Researcher: The target is a MoaD/ThiS family protein from Clostridia.

Target sequence: MQRVWVKVLFWEVEEELRGGTWLTVPAGATLADLFHVMVGRYPRFAAAVEGNPRLVLAMVDGVVRPDLRYKLAPDVRVVFYPALAGG

Starting minibinder: SKEEVAERLQKLAEEAIKEGLSDLEIYEKAKAYIKSLSEEEKEELQEYGEEHGDLSFDMALELVGAEPSPQAIEAVAYALRVIYKNAVAKQQQ

Folding the sequences together gives this model.
Amino acid sequence: MQRVWVKVLFWEVEEELRGGTWLTVPAGATLADLFHVMVGRYPRFAAAVEGNPRLVLAMVDGVVRPDLRYKLAPDVRVVFYPALAGG
Amino acid sequence: SKEEVAERLQKLAEEAIKEGLSDLEIYEKAKAYIKSLSEEEKEELQEYGEEHGDLSFDMALELVGAEPSPQAIEAVAYALRVIYKNAVAKQQQ
């Protein structure tokens, strides 16, 4: 198991996600794994993103990672925000 | 004041959108403005957004600090468009 810090921008989600919180995920977890853990744990987040990983983008330690298969190192900071429907 | 800090960003967004600037141009103007702010002014900008129900302020603040990428640029420009849209809506009340 490892911990990651996660924050959610834009949507009105659970208060701890808006401010940022530490979550525990399996070692070697990807961004997609983290997304699904959050959907299962946070009803307001799940409703906001409709349980659909295609509606989010993520930054990991300040770098946007468009591919949700990106593997997370311990103690990284992840920020989820809306995926836009193109320009 | 908090209102003045937010009004400058709202005006920047309005001018950029009315001029038809690209996402990159909007991003660079927003980044320059936000980077000119003290830490206290950045907190005031975030507080203004929360008080007025516009979470796009926090989105712009966070994403201008990210490493530049096409996705971050697009997201900041989007945030400024929402900031402008919401500012216009308030004027019509």

Modeller: Structures and binding outcomes alike are computer predictions here, not measurements.

Researcher: Is binding to the target worse or better with E74Q in the binder?

Modeller: Neither; predicted binding is about the same. E74, on binder helix 5, rests against target L84, and glutamine does too. The two are similar in size, so this contact seems not to need the charge. The starting design remains the template, the best so far, on which each variant is built.

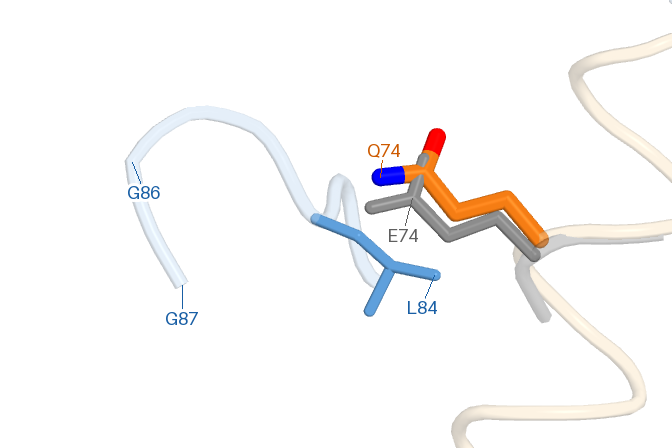
E74Q near target L84, G86 and G87, with the old side chain gray, the new one orange and target residues blue. Dashes in these pictures mark polar contacts in a single prediction; some don't hold up in repeat predictions, and the text doesn't count them.

Researcher: What happens to binding if we go with D58W+E74H?

Modeller: Predicted binding gets weaker. Binder D58, on helix 4, forms a salt bridge with target K7, which tryptophan cannot replace, while histidine alters the contact with target L84. The variant has no reliable docked structure, so losing the charge pair is only a plausible cause.

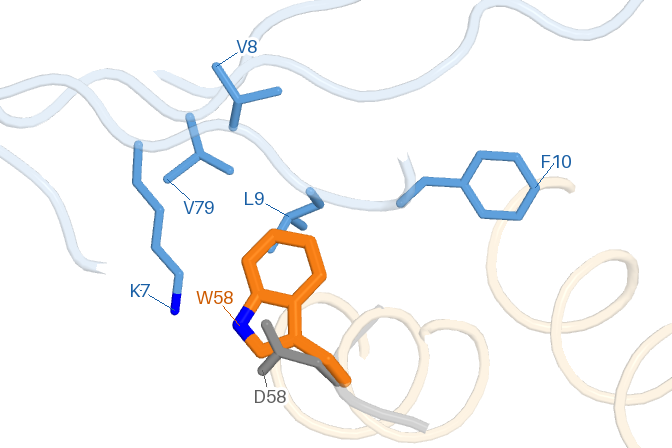
D58W near target K7, L9 and F10, with the variant laid onto the template's pose.

Researcher: True or false: S56I+A75Y would outperform the template in binding the target.

Modeller: False, it is predicted to underperform. Binder S56, on helix 4, only grazes target F10, while A75, on helix 5, sits against target Y81. Both replacements are bulkier and may crowd the interface, but the model cannot place this variant with confidence.

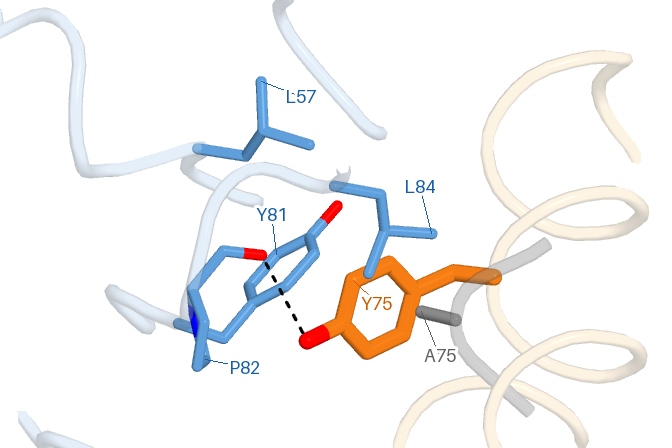
A75Y near target L57, Y81, P82 and L84.

Researcher: Explain what Q71H does to binding.

Modeller: It enhances predicted binding. Binder Q71, on helix 5, touches target L57 and V64. Histidine keeps both and also reaches target P66. A flat ring probably fits this nonpolar patch better than a flexible amide does, and rings often sit well against proline. This variant becomes the template.

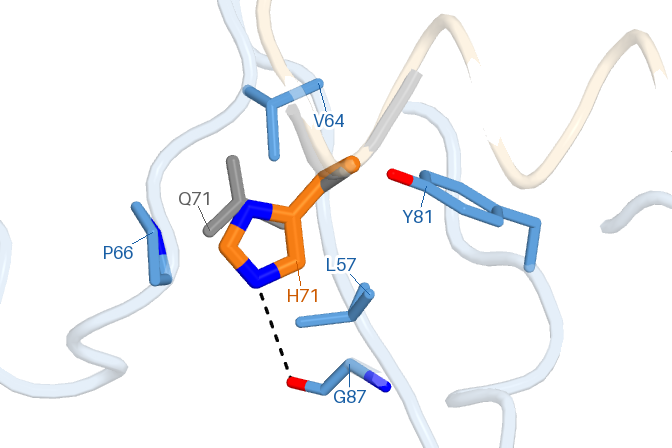
Q71H near target L57, V64 and P66.

Researcher: Is the A66F+E74Q version a better binder than the template?

Modeller: No, it is predicted to be poorer, and its placement is uncertain. Binder A66 lies in the loop between helices 4 and 5, against target M59. Since E74Q alone made little difference earlier, suspicion falls on the phenylalanine, which may be too large for that spot.

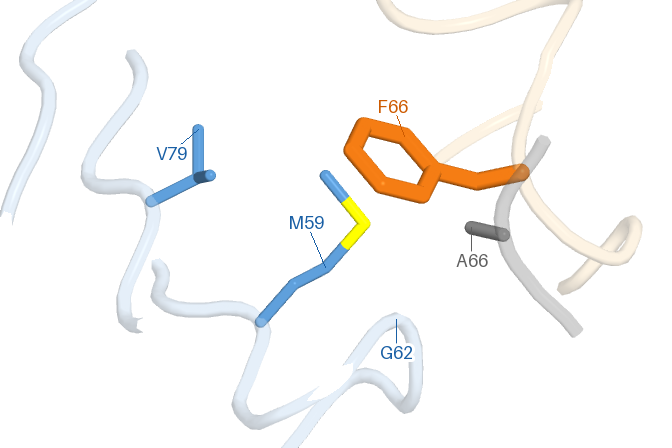
A66F near target M59, G62 and V79.

Researcher: Is binding worse or better with H71L+E74W?

Modeller: Much worse, the prediction says. Leucine removes the binder ring that meets target L57, V64 and P66, and tryptophan puts a large group beside target L84. No dependable complex emerges, and either mutation could be responsible.

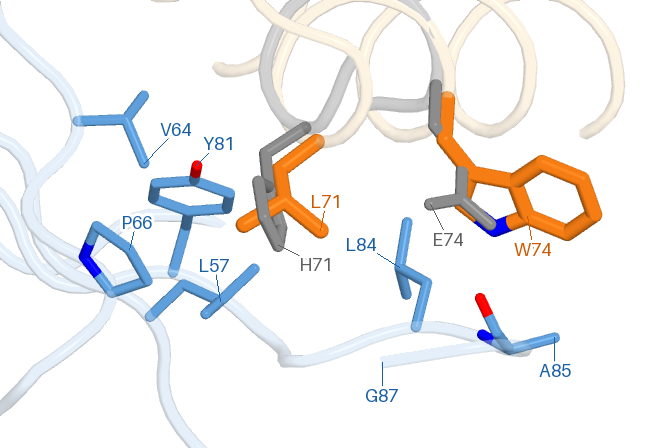
H71L+E74W near target L57, V64, P66 and L84.

Researcher: What happens to binding with E19K+Y78F?

Modeller: It is predicted to improve. Binder position 19, on helix 1, has no lasting target contact with either side chain. At 78, on helix 5, phenylalanine lies against target F10 and L84 just as tyrosine did. Shedding the hydroxyl may suit those oily neighbours, but the unchanged contacts don't show which mutation helps. Both enter the template.

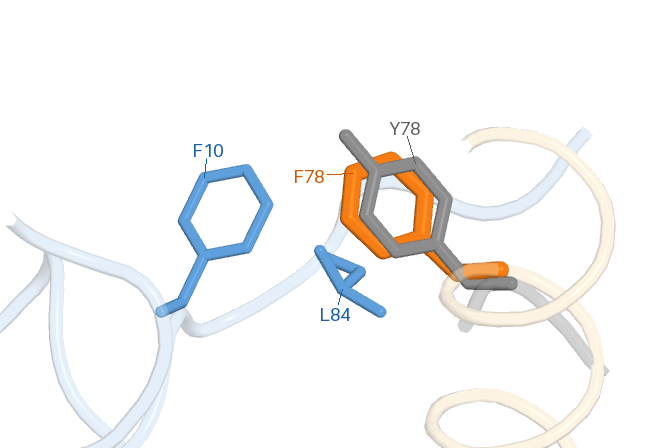
Y78F near target F10 and L84.

Researcher: True or false: Q46R+E74Q would outperform the template.

Modeller: True, it is expected to outperform it. Binder Q46, on helix 3, just brushes target K7, and arginine brings a like charge close to that lysine, which would normally be unfavorable. Q74 keeps the contact with target L84. Elsewhere, binder V82 gains contact with target F10, while binder A66 eases away from target M59. These contacts don't clearly explain the gain, and E74Q was neutral on an earlier template. Both mutations are carried forward.

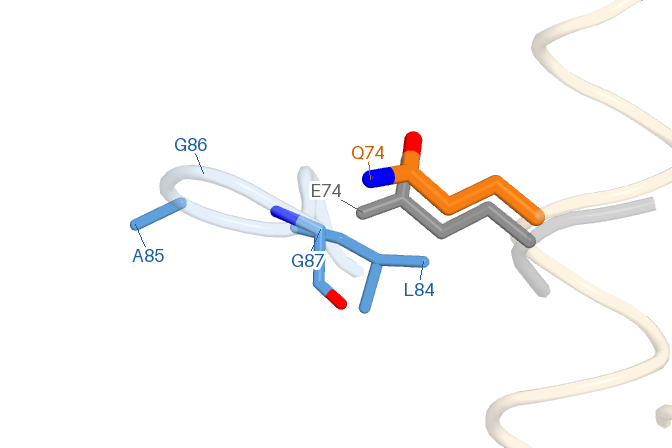
E74Q near target L84, A85, G86 and G87.

Researcher: Explain what A66L+F78I does to binding.

Modeller: It severely impairs predicted binding. Binder A66 now only skims target M59 and G62, and leucine adds bulk there. Isoleucine replaces the ring against target F10 and L84 with a shorter, branched group. Either could spoil the fit, though there is no trustworthy structure to check.

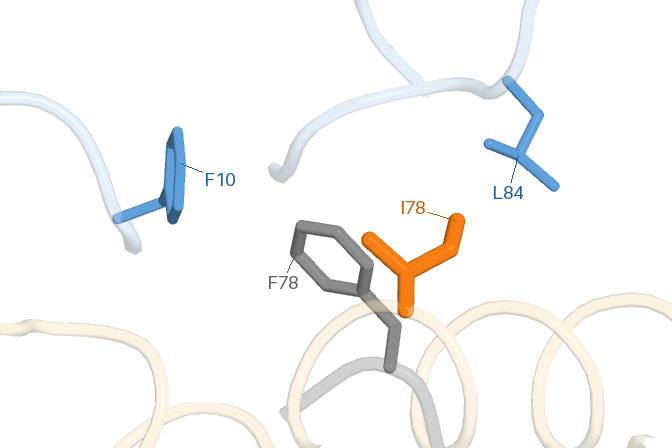
F78I near target F10 and L84.

Researcher: Is the E50R+D58P version a better binder than the template?

Modeller: No, it is a far poorer one in the model, with no settled position on the target. Two salt bridges are at stake: binder E50, on helix 3, pairs with target R18, and binder D58 with target K7. Neither replacement can make its pair, and proline may also disrupt helix 4.

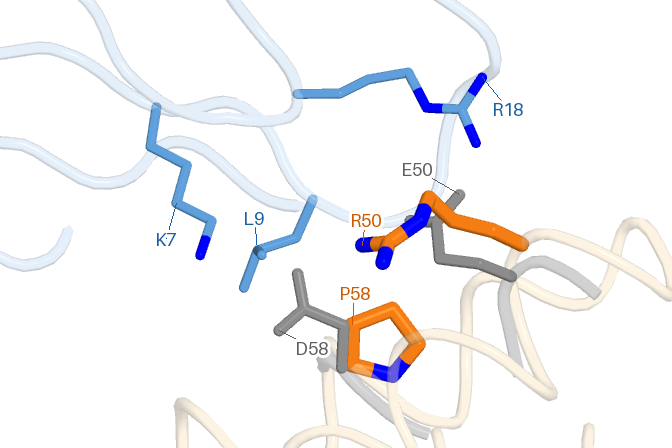
E50R+D58P near target K7, L9 and R18.

Researcher: Is binding worse or better with E62Q+F78I?

Modeller: Far worse, as predicted. Binder E62, on helix 4, forms a second salt bridge to target K7 and leans on target L9. Glutamine keeps the shape but drops the charge. The docking is uncertain, and because F78I also appeared in another large loss, the result can't be pinned on that charge.

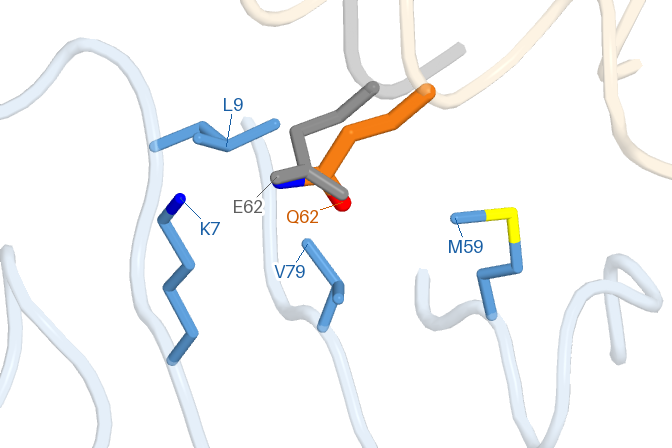
E62Q near target K7, L9, M59 and V79.

Researcher: What happens to binding if we go with L63Q?

Modeller: Predicted binding gets much weaker, and here one mutation accounts for it. Binder L63, on helix 4, nestles against target M59 and Y81. The variant yields no convincing complex, but the likely reason is that a polar amide gives up water there without finding hydrogen bond partners. This position appears to need a hydrophobic side chain.

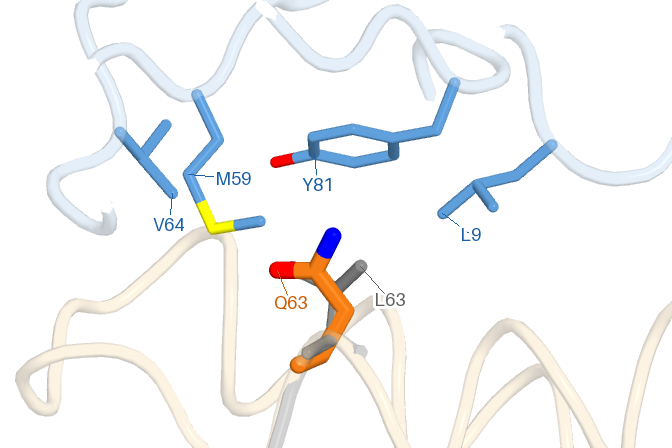
L63Q near target M59 and Y81, with the variant laid onto the template's pose.

Researcher: True or false: E50R alone would outperform the template.

Modeller: False, it should underperform, according to the model. The salt bridge from binder E50 to target R18 disappears, and arginine finds no stable target contact, perhaps because like charges repel. Binder L55 also loses target R18, and binder V82 loses target F10. The drop is smaller than with E50R+D58P, suggesting that the proline did additional harm.

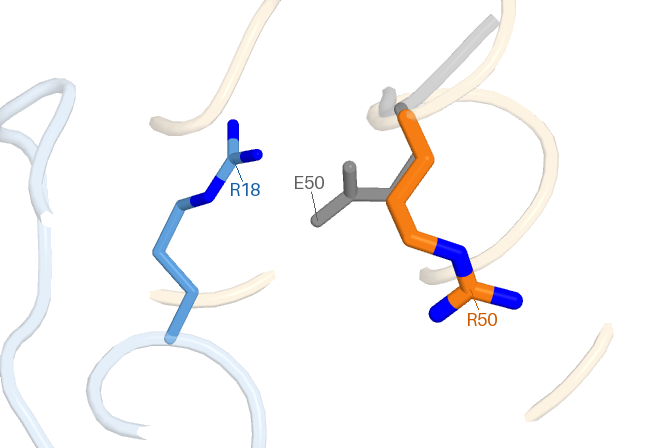
E50R near target R18.

Researcher: Explain what E62R+H71L does to binding.

Modeller: It greatly impairs modelled binding. Arginine puts a positive charge where binder E62 paired with target K7, and leucine removes the histidine ring from target V64 and P66. Both are plausible liabilities, but with the arrangement unresolved, their effects can't be separated.

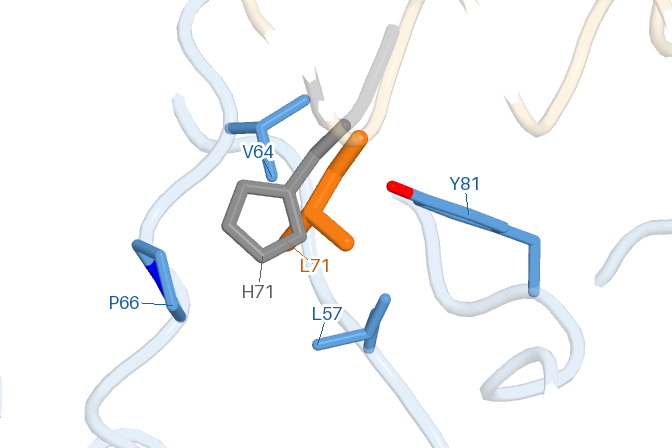
H71L near target L57, V64 and P66, with the variant laid onto the template's pose.

Researcher: Is the A66M+A75L version a better binder than the template?

Modeller: No, it is predicted to be much poorer, without a clear binding mode. Two binder alanines grow, one beside target M59 and G62 and one against target Y81. As in earlier variants at these positions, extra bulk may hold the surfaces apart, though neither position is changed alone.

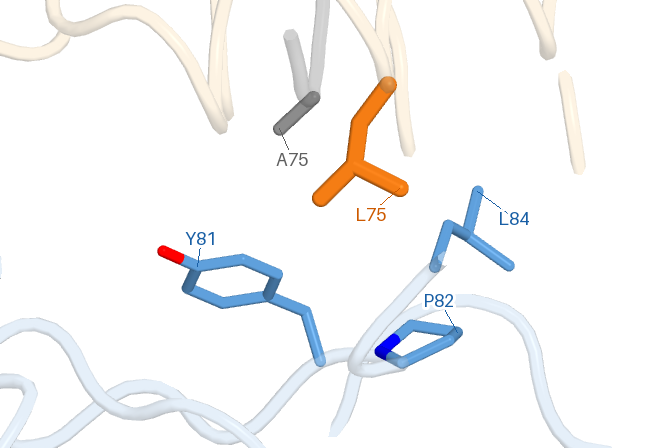
A75L near target Y81, P82 and L84.

Researcher: Is binding worse or better with E62Y+A66Q?

Modeller: The computed binding is much worse. Tyrosine cannot reproduce the salt bridge from binder E62 to target K7, and glutamine enlarges position 66 near the loop holding target G62. The neighbouring binder residue, E67, makes a backbone hydrogen bond to that glycine, which crowding might disturb. The predicted placement is too unsure to confirm it.

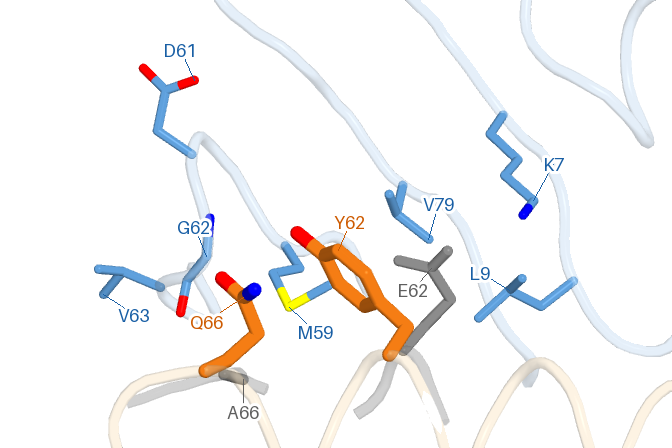
E62Y+A66Q near target K7, L9, M59 and G62, with the variant laid onto the template's pose.

Researcher: What happens to binding with A72S+F78H?

Modeller: It weakens sharply in the prediction. Binder A72, on helix 5, lightly touches target V64, and serine adds a faint contact with target Y81. H78 still meets target F10 and L84. Binder A66 regains target M59, but binder M59 loses target Y81, binder E67 loses target V63, and binder V82 loses target F10. Both replacements are more polar, which may suit this hydrophobic surface poorly even where contacts survive.

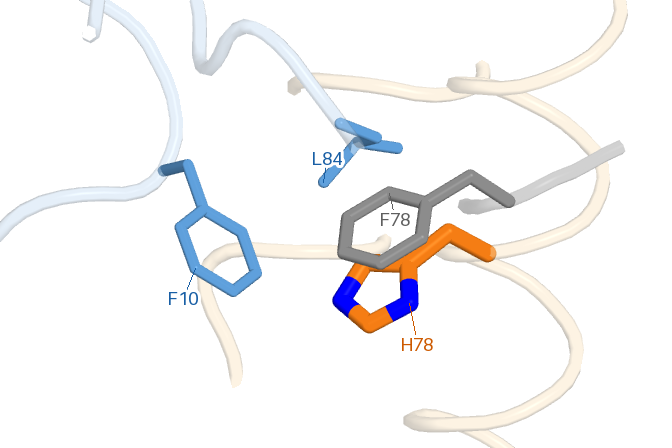
F78H near target F10 and L84.

Researcher: True or false: R46E+M59F would outperform the template.

Modeller: False, it is expected to underperform by a wide margin. Glutamate at binder position 46 might attract target K7. Binder M59, however, fits from helix 4 among target L9, F10, Y81 and P82, where a rigid ring may not follow the contours as methionine can. That is an inference, since two things change and no firm structure results.

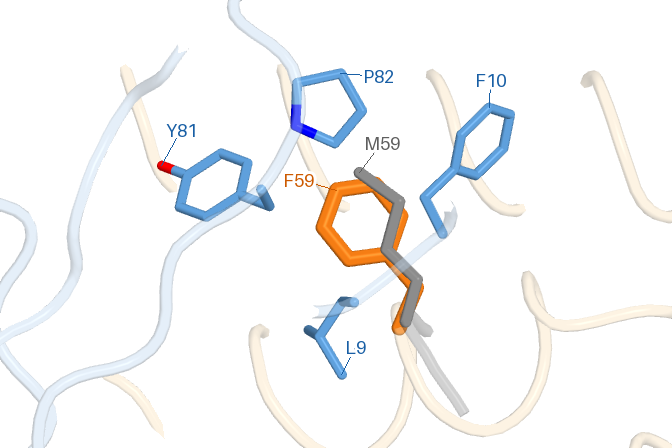
M59F near target L9, F10, Y81 and P82.

Researcher: Explain what K35S+L55K does to binding.

Modeller: It enhances predicted binding. Binder position 35, on helix 2, makes no persistent target contact before or after. L55, on helix 4, touches target F10, E12 and R18. Lysine keeps F10 and E12, adds target W11 and forms a salt bridge with E12, so its long chain seems to supply both packing and charge pairing.

It also brings a like charge near target R18, and binder E50 loses its bridge to that residue, while binder A66 regains target M59. The lysine offers the more visible explanation, but it isn't tested alone. Both mutations are kept.

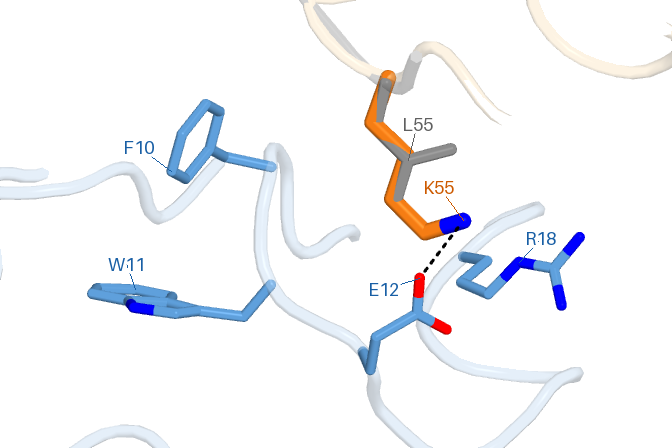
L55K near target F10, W11, E12 and R18.

Researcher: Which design is best overall?

Modeller: That last variant, which carries E19K+K35S+Q46R+L55K+Q71H+E74Q+Y78F. It is predicted to bind far better than the starting design, and its interface is modelled with confidence.

Final sequence: SKEEVAERLQKLAEEAIKKGLSDLEIYEKAKAYISSLSEEEKEELREYGEEHGDKSFDMALELVGAEPSPHAIQAVAFALRVIYKNAVAKQQQ

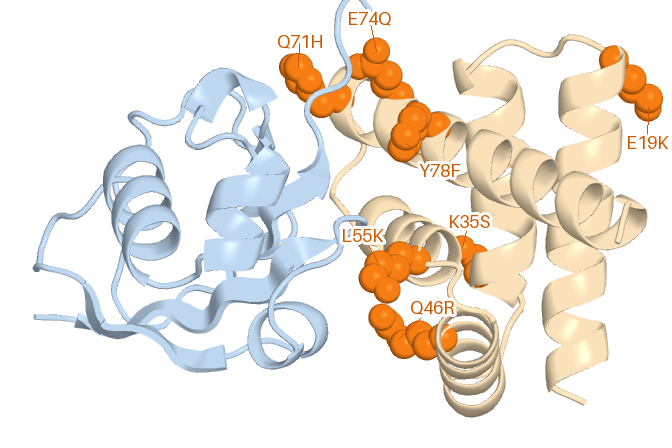
The final complex, with the target pale blue, the binder pale orange and side chains that differ from the start as orange spheres.

Researcher: What does this target want from a binder?

Modeller: The predictions favor a closely fitted hydrophobic centre on binder helices 4 and 5. Flexible binder M59 covers target L9, F10, Y81 and P82, binder L63 meets target Y81, and binder F78 lays a nonpolar ring against target F10 and L84. Histidine at binder 71 reaches target L57, V64 and P66. Single mutations give the clearest support for L63 and H71.

Around that centre, they favor complementary charges: binder D58 and E62 for target K7, and binder K55 for target E12. Binder E50 is preferred to arginine near target R18, although the final design does without that bridge. Binder E67 contributes a backbone hydrogen bond to target G62, and position 74 accepts glutamate or glutamine.

They argue against a polar residue at binder 63 and, less firmly because the mutations came in pairs, against enlarging A66 or A75, removing the acids at 58 and 62, or putting phenylalanine at 59, leucine at 71, or isoleucine or histidine at 78.